Edits to an antibody Fv against an archaeal DUF4258 protein

The target is a DUF4258 domain-containing protein from a Candidatus Woesearchaeota archaeon, and the sequence used may be a single domain of it. The site is a patch of strands and loops that mixes charged, polar and hydrophobic side chains with accessible backbone.

Target sequence: MGDIYFEGKQIVIKVHAIKRARQRNIAFPDHVFTVLKTGKVYRFGKQGIKFISRSKRGSIICVGEDLGQVIIIKTIERGN

Starting Fv, heavy and light variable domains: VH: EVQLVESGGGLIQPGGSLRLSCAASGFTFSSYAMSWVRQAPGKGLEWVSVIFTGGTTYYADSVKGRFTISRDNSKNTLYLQMSSLRAEDTAVYYCARVQLAALQYWGQGTMVTVSS VL: DIQMTQSPFTLSASVGDRVTITCRASQSVDSFLNWYQQKPGKAPKLLIYAASTLQSGVPSRFSGSESGTDFTLTISSLQPEDFATYYCQQSLGKTSTFGQGTKVEIK

In silico complex, binder last:
Amino acid sequence: MGDIYFEGKQIVIKVHAIKRARQRNIAFPDHVFTVLKTGKVYRFGKQGIKFISRSKRGSIICVGEDLGQVIIIKTIERGN
Amino acid sequence: EVQLVESGGGLIQPGGSLRLSCAASGFTFSSYAMSWVRQAPGKGLEWVSVIFTGGTTYYADSVKGRFTISRDNSKNTLYLQMSSLRAEDTAVYYCARVQLAALQYWGQGTMVTVSS
Amino acid sequence: DIQMTQSPFTLSASVGDRVTITCRASQSVDSFLNWYQQKPGKAPKLLIYAASTLQSGVPSRFSGSESGTDFTLTISSLQPEDFATYYCQQSLGKTSTFGQGTKVEIK
């Protein structure tokens, strides 16, 4: 399994997030890793973090938390 | 082969300052988070600090405000600037490479003794 | 501020024994739990990361498991080179903490 990092912190994708990607026909791991590597990063709340990739066909959003030494991705969604 | 070599330890008076160095080789230093861990004589391991490649740093409460972790990627070197040293800072100081949220490779350590 | 309570502090065992060391985290660490071995005068060595994943080059007699906030390091058949001190470490939050250590001694 390939490891993925943001600013030197390991990103861990939770099983629920993988299930959400599959339910939404988002290719895992390839497309999800692309969003995490190249998407726009938004921070929110106390430790929330989003990675967003936008296209003509909509957006893909990886939502999680920056816990300190690791980042977890809790869900993966499509947007419009 | 991954190598980490600490230096700069020694005997220092309470209240003094000391800078530790960790020379890295055998890997792309700029790609890894780096950490300091210390061990007082006859005691267990105590995590001290970490620096991530994005520049974020974290410190144990026992050293916060007194110690500063830094790195120079052009020299493949990790630093720990210690100030306001206390007797309880007496320890062997190890540097370690962080990978997969673990301390995968360690140096041999450098001894810091804080005594009157 | 996650605390790690490691037990026992000292364990006497013979070559060939099954050895079990436990750590309890004060709260969930989401499997970010590592095990290290340290011999006198030497730096620690990573054995297991992510609660149960064996580090490359570590003998298969070492294993890790997790149940809730309880973590176990098991040595299935103790060898002479396994007499050492073992530490757990959580690495989830902004800070990291080690357990107090378990010294495995020859009986």

Residues are numbered sequentially along each chain, not by an antibody convention. Binder residues are labelled heavy or light. At the start, the heavy chain meets target Asp3 and the stretch from Glu7 to Gln10, the light chain meets target Val12 and Lys14, and both reach the target segment from Leu67 to Val70. All structures and effects described here are model predictions, and none has been tested by experiment.

Mutant 1. The edit is heavy F52H, in CDR-H2, where the phenylalanine rests against target Gly8, Lys9 and Gln69. Relative to the starting design, predicted affinity is greatly lowered. The mutant cannot be placed reliably on the target, so its contacts are unknown. A smaller, more polar ring may be a poor cover for the glycine and the aliphatic parts of the two side chains. Heavy Phe52 stays.

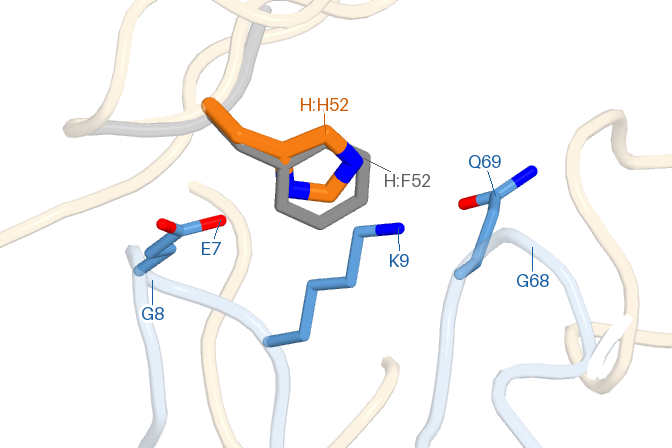
Heavy F52H is overlaid on the earlier design's pose near target Gly8, Lys9 and Gln69, with the old side chain gray, the new one orange and the target residues blue. Dashes in these pictures mark polar contacts in a single prediction; the text goes by what most predictions agree on, which may be fewer bonds.

Mutant 2. Heavy Y58F removes the hydroxyl from a CDR-H2 tyrosine that lies against target Gly68 and hydrogen-bonds to target Lys9 and the Gly68 backbone. The edit would seem to leave predicted affinity lower. The ring still contacts Gly68, but both hydrogen bonds are gone. Since only the hydroxyl differs, its links to these two parts of the target probably account for the loss. The tyrosine is kept.

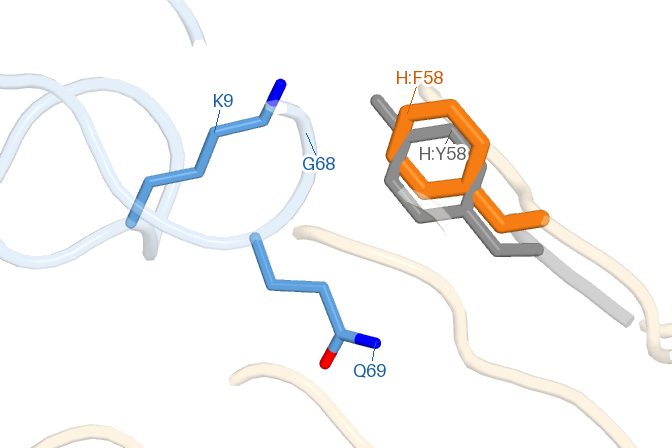
Heavy Y58F is shown with target Lys9, Gly68 and Gln69.

Mutant 3. Heavy Y58T puts a short, hydroxyl-bearing side chain in place of the same tyrosine, the partner of target Lys9 and Gly68. Applied to the best design so far, it is predicted to disfavor binding strongly. No dependable binding mode emerges. Threonine presumably cannot hold its hydroxyl far enough out, and it also gives up the ring contact that phenylalanine preserves. The edit is dropped.

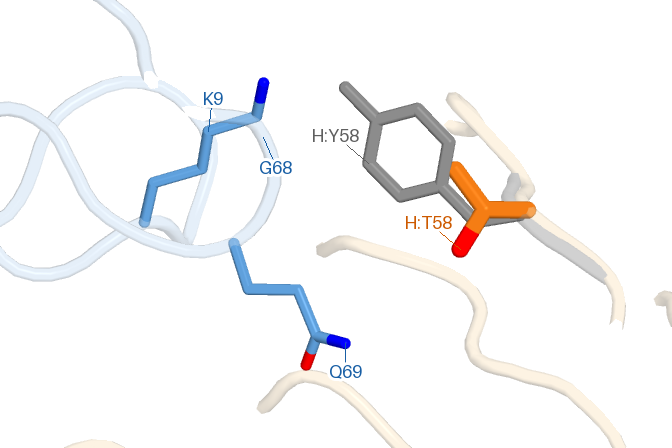
Heavy Y58T is overlaid on the earlier design's pose beside target Lys9, Gly68 and Gln69.

Mutant 4. Light D30Y replaces a CDR-L1 aspartate that forms a salt bridge with target Lys14. After the edit, the binder is expected to bind more tightly. The salt bridge is gone, and the tyrosine lies against target Leu67 and Ile72. Nearby, a backbone hydrogen bond to target Gln69 is lost at light Lys94 and one is gained at light Gly93. Covering two hydrophobic side chains is plausibly worth more than an ion pair that competes with water. This mutant becomes the best design so far.

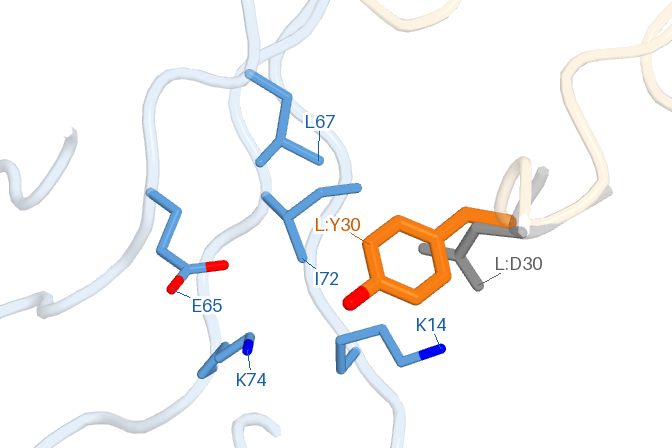
Light D30Y is shown with target Lys14, Leu67, Ile72 and Lys74.

Mutant 5. Heavy Y58R exchanges the tyrosine that bonds to target Lys9 and Gly68 for a long, positively charged residue. With it in place, the modelled binder plausibly binds the target less well. The tyrosine's contacts disappear, the arginine sits close to the like charge of Lys9, and heavy Phe52 loses touch with target Gly8. Repulsion may add to the cost of the missing hydrogen bonds. Heavy Tyr58 remains.

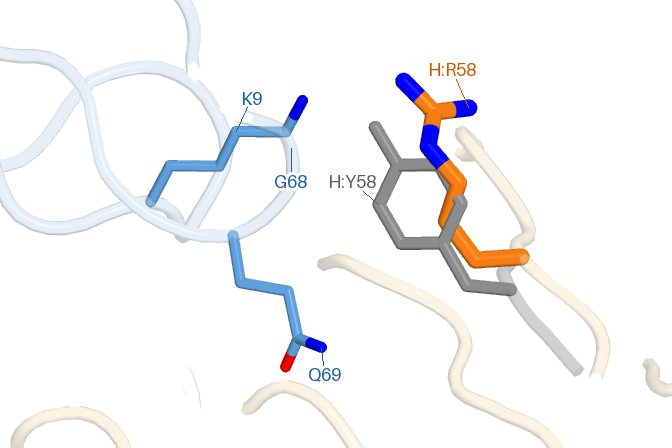
Heavy Y58R is shown with target Lys9, Gly68 and Gln69.

Mutant 6. Light F32V shrinks a CDR-L1 residue that presses on target Val12 and Val70. The mutant's predicted engagement with the target intensifies. The valine itself only grazes those two residues, but contacts appear elsewhere: heavy Val50 meets target Gln69, light Tyr30 meets target Lys14, and light Leu92 forms a main-chain hydrogen bond with target Val70. Removing the ring may let the surrounding loops settle closer. The edit is carried forward.

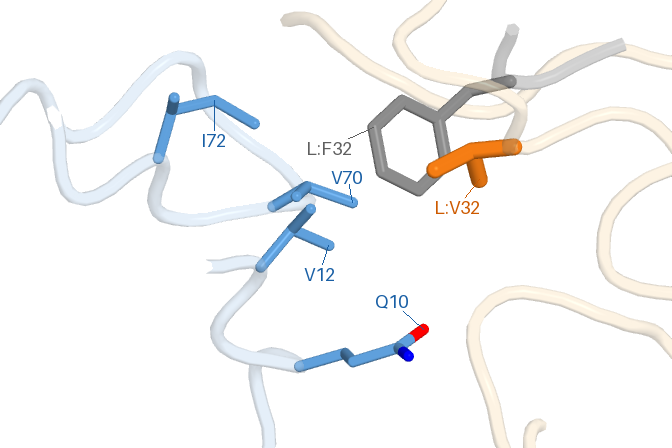
Light F32V is shown with target Gln10, Val12, Val70 and Ile72.

Mutant 7. Consider heavy L100N, in CDR-H3, where the leucine lies against target Asp3 and makes a backbone hydrogen bond to target Tyr5. Relative to the best design so far, computed affinity is raised. The asparagine keeps the Tyr5 bond and gives up the Asp3 contact, so no new interaction explains the gain. A polar side chain may simply suit the neighborhood of a carboxylate better than a hydrophobic one. The edit is retained.

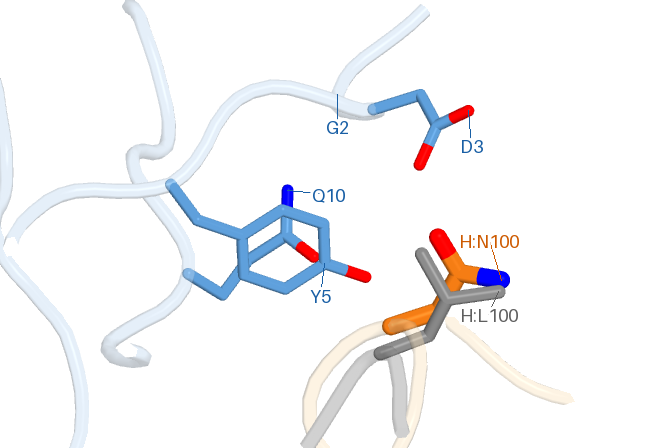
Heavy L100N is shown with target Asp3, Tyr5 and Gln10.

Mutant 8. Two edits come together, heavy N100R and light G93A. The asparagine has only its backbone bond to target Tyr5, while the glycine, in CDR-L3, makes two hydrogen bonds to target Gln69 through its backbone. The pair would seem to leave predicted affinity higher. Heavy Arg100 keeps the Tyr5 bond and lies against target Asp3, forming a salt bridge. Light Ala93 keeps one bond to Gln69 but loses the one joining the two backbones. Elsewhere, light Tyr30 gains a hydrogen bond to target Lys74, light Leu92 reaches target Ile72, and light Lys94 regains its bond to Gln69, which heavy Tyr58 stops touching. Charge pairing is a plausible contributor, but neither edit is tried alone, so neither can take the credit. Both are carried forward.

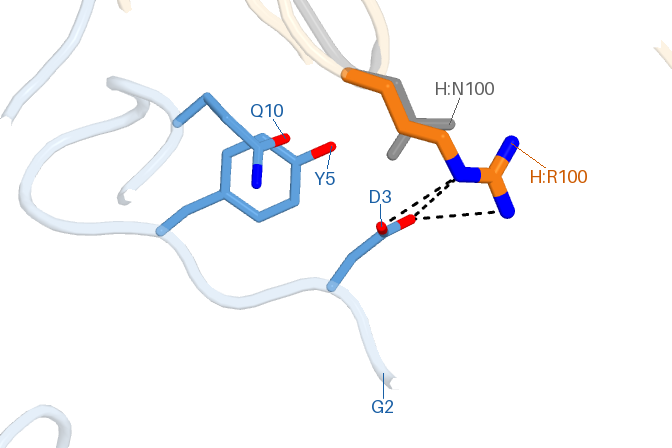
Heavy N100R is shown with target Asp3, Tyr5 and Gln10.

Mutant 9. Heavy V50Y enlarges a CDR-H2 residue that only brushes target Gln69. Applied to the best design so far, it strongly disfavors binding in the model. The tyrosine lies against Gln69 and hydrogen-bonds to it, while light Lys94 loses its backbone bond to that residue. The ring may crowd a glutamine that is already held by both chains. The edit is not kept.

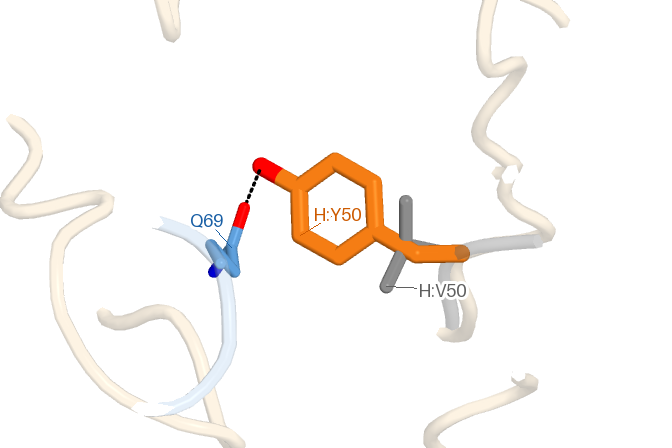
Heavy V50Y is shown with target Gln69.

Mutant 10. Heavy V50F places a ring without a hydroxyl at the same position, on the fringe of target Gln69. After the edit, the binder is expected to bind far more loosely. The phenylalanine contacts Gln69 and light Ala93 gains a main-chain bond to it, but the light Lys94 bond is lost again, as is the main-chain bond from heavy Gly54 to target Glu7. The similar result with both rings points to bulk as the likely cause. Heavy Val50 stays.

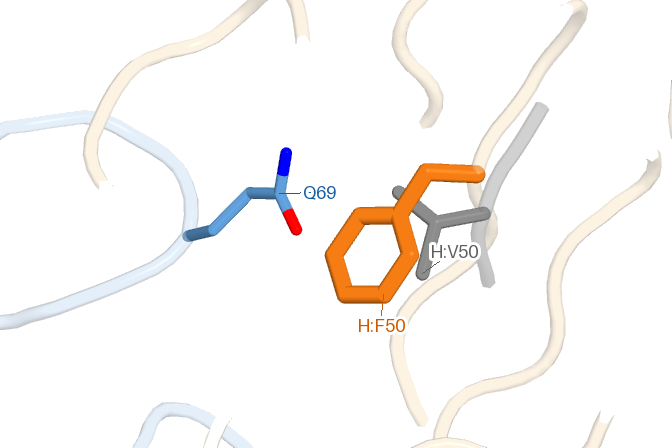
Heavy V50F is shown with target Gln69.

Mutant 11. Light S96H alters a CDR-L3 serine in marginal contact with target Gln69. With this edit in place, the binder is predicted to bind the target much less well. Its position on the target is too uncertain to assign contacts. Crowding near Gln69 is a possible reason, though an unconfirmed one. The serine is kept.

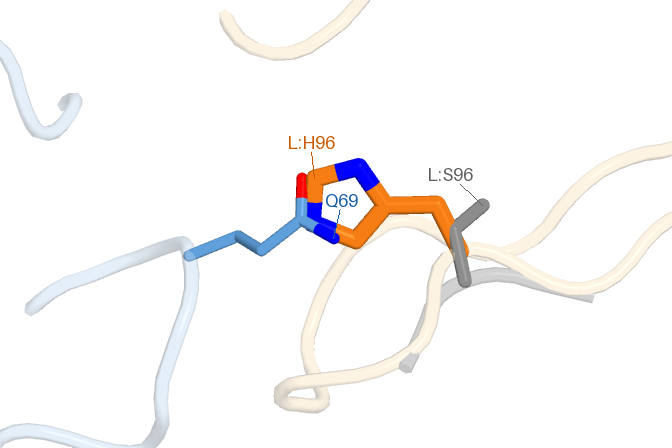
Light S96H is overlaid on the earlier design's pose beside target Gln69.

Mutant 12. Light L92I moves the branch point of a CDR-L3 leucine that touches target Leu67, Val70 and Ile72 and forms main-chain hydrogen bonds with target Gln69 and Val70. The mutant's predicted engagement remains about steady. Isoleucine keeps both bonds and the Leu67 and Val70 contacts but misses Ile72. Light Val32 loses contact with Val70, and light Ala93 gains a main-chain bond to Gln69. These shifts may roughly cancel, and the leucine is retained.

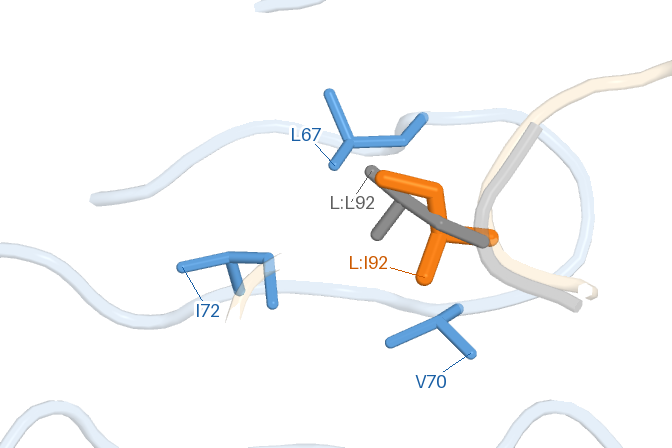
Light L92I is shown with target Leu67, Val70 and Ile72.

Mutant 13. Consider light S91R, at a CDR-L3 serine that lightly touches target Gln69 and Val70. Relative to the best design so far, modelled affinity is lowered. The arginine lies against Gln69 and hydrogen-bonds to it. Light Ala93 trades its existing Gln69 bond for one between the backbones, and light Tyr30 loses its bond to target Lys74. A long, charged side chain with no acidic partner may disturb more than it adds. The edit is dropped.

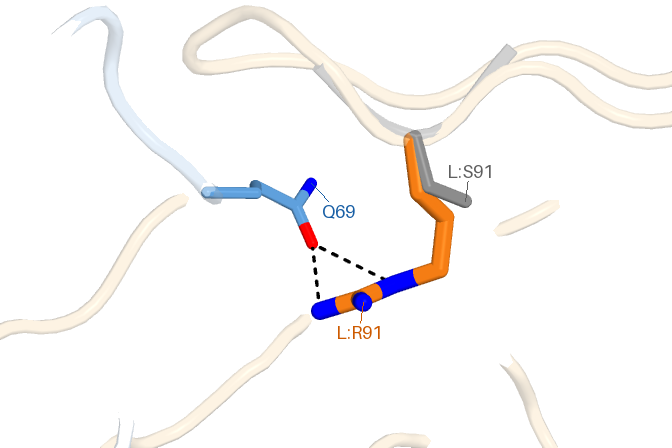
Light S91R is shown with target Gln69.

Mutant 14. Light L92A trims the leucine that covers target Leu67, Val70 and Ile72 and pairs with the backbones of target Gln69 and Val70. The edit would seem to leave predicted affinity about where it was. Alanine keeps only the main-chain bond to Gln69, and light Ala93 loses its bond to that residue. The contacts do not explain why so much can go at so little cost, but together with the isoleucine result this suggests a tolerant position. The best design so far is unchanged.

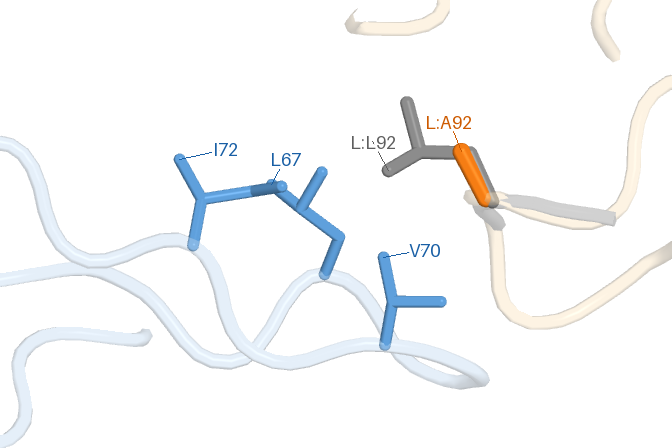
Light L92A is shown with target Leu67, Val70 and Ile72.

Mutant 15. Light S91L puts a hydrophobic residue in place of the serine at the edge of target Gln69 and Val70. Applied to the best design so far, it is roughly binding-neutral in the model. The leucine rests against Gln69, with no changes elsewhere. Some added size thus appears acceptable here, so arginine's charge or greater length is the likelier reason for its result. The serine stays.

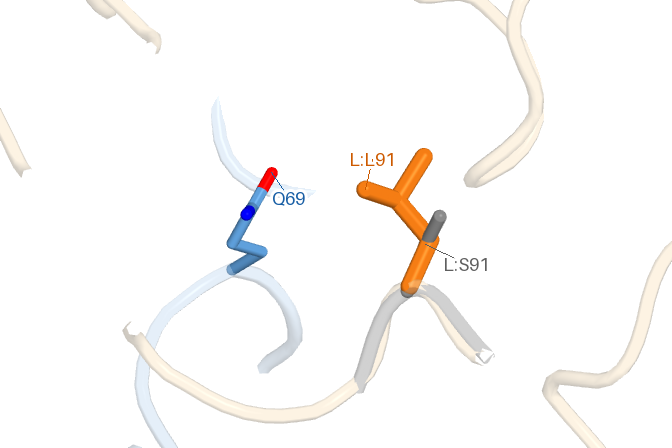
Light S91L is shown with target Gln69.

The best design overall is mutant 8, which differs from the start by heavy L100R and light D30Y, F32V and G93A. It is predicted to bind far better than the starting design, and its interface is modelled with confidence.

Final sequence: VH: EVQLVESGGGLIQPGGSLRLSCAASGFTFSSYAMSWVRQAPGKGLEWVSVIFTGGTTYYADSVKGRFTISRDNSKNTLYLQMSSLRAEDTAVYYCARVQRAALQYWGQGTMVTVSS VL: DIQMTQSPFTLSASVGDRVTITCRASQSVYSVLNWYQQKPGKAPKLLIYAASTLQSGVPSRFSGSESGTDFTLTISSLQPEDFATYYCQQSLAKTSTFGQGTKVEIK

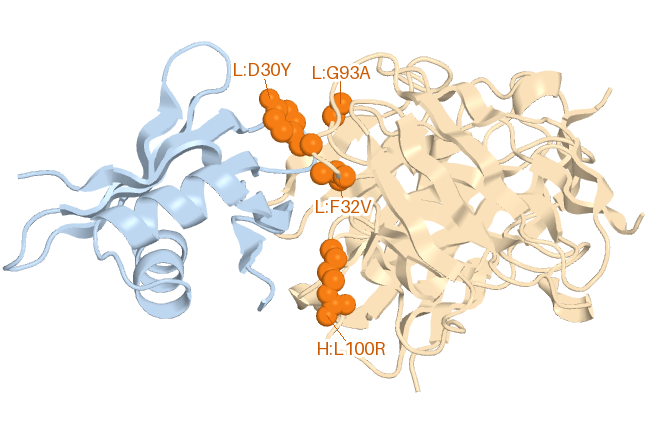
The whole final complex is shown with the target pale blue, the binder pale orange and the side chains that differ from the start as orange spheres.

On the heavy chain, the predictions favor Phe52 over target Gly8, Lys9 and Gln69, and Tyr58, whose ring and hydroxyl link target Lys9 and Gly68. Heavy Thr53 and Gly54 bond to the target backbone at Gly8 and Glu7, but their importance is untested. Beside target Asp3, heavy position 100 does better with a polar residue than with leucine. Arginine supplies a salt bridge there, although its benefit is not separated from that of light Ala93.

On the light chain, the predictions favor tyrosine at position 30, covering target Leu67 and Ile72 and bonding to Lys74, and the smaller valine over phenylalanine at position 32. Light residues 92 to 94 hold target Gln69 and Val70 through backbone hydrogen bonds, and leucine, isoleucine and alanine serve about equally at position 92.

The predictions argue against histidine at heavy 52, replacing heavy Tyr58, aromatic rings at heavy 50, histidine at light 96 and arginine at light 91. None of the larger side chains tried around target Gln69 at heavy 50, light 91 or light 96 improves predicted binding, even when it adds a hydrogen bond, so small residues remain the favored choice there.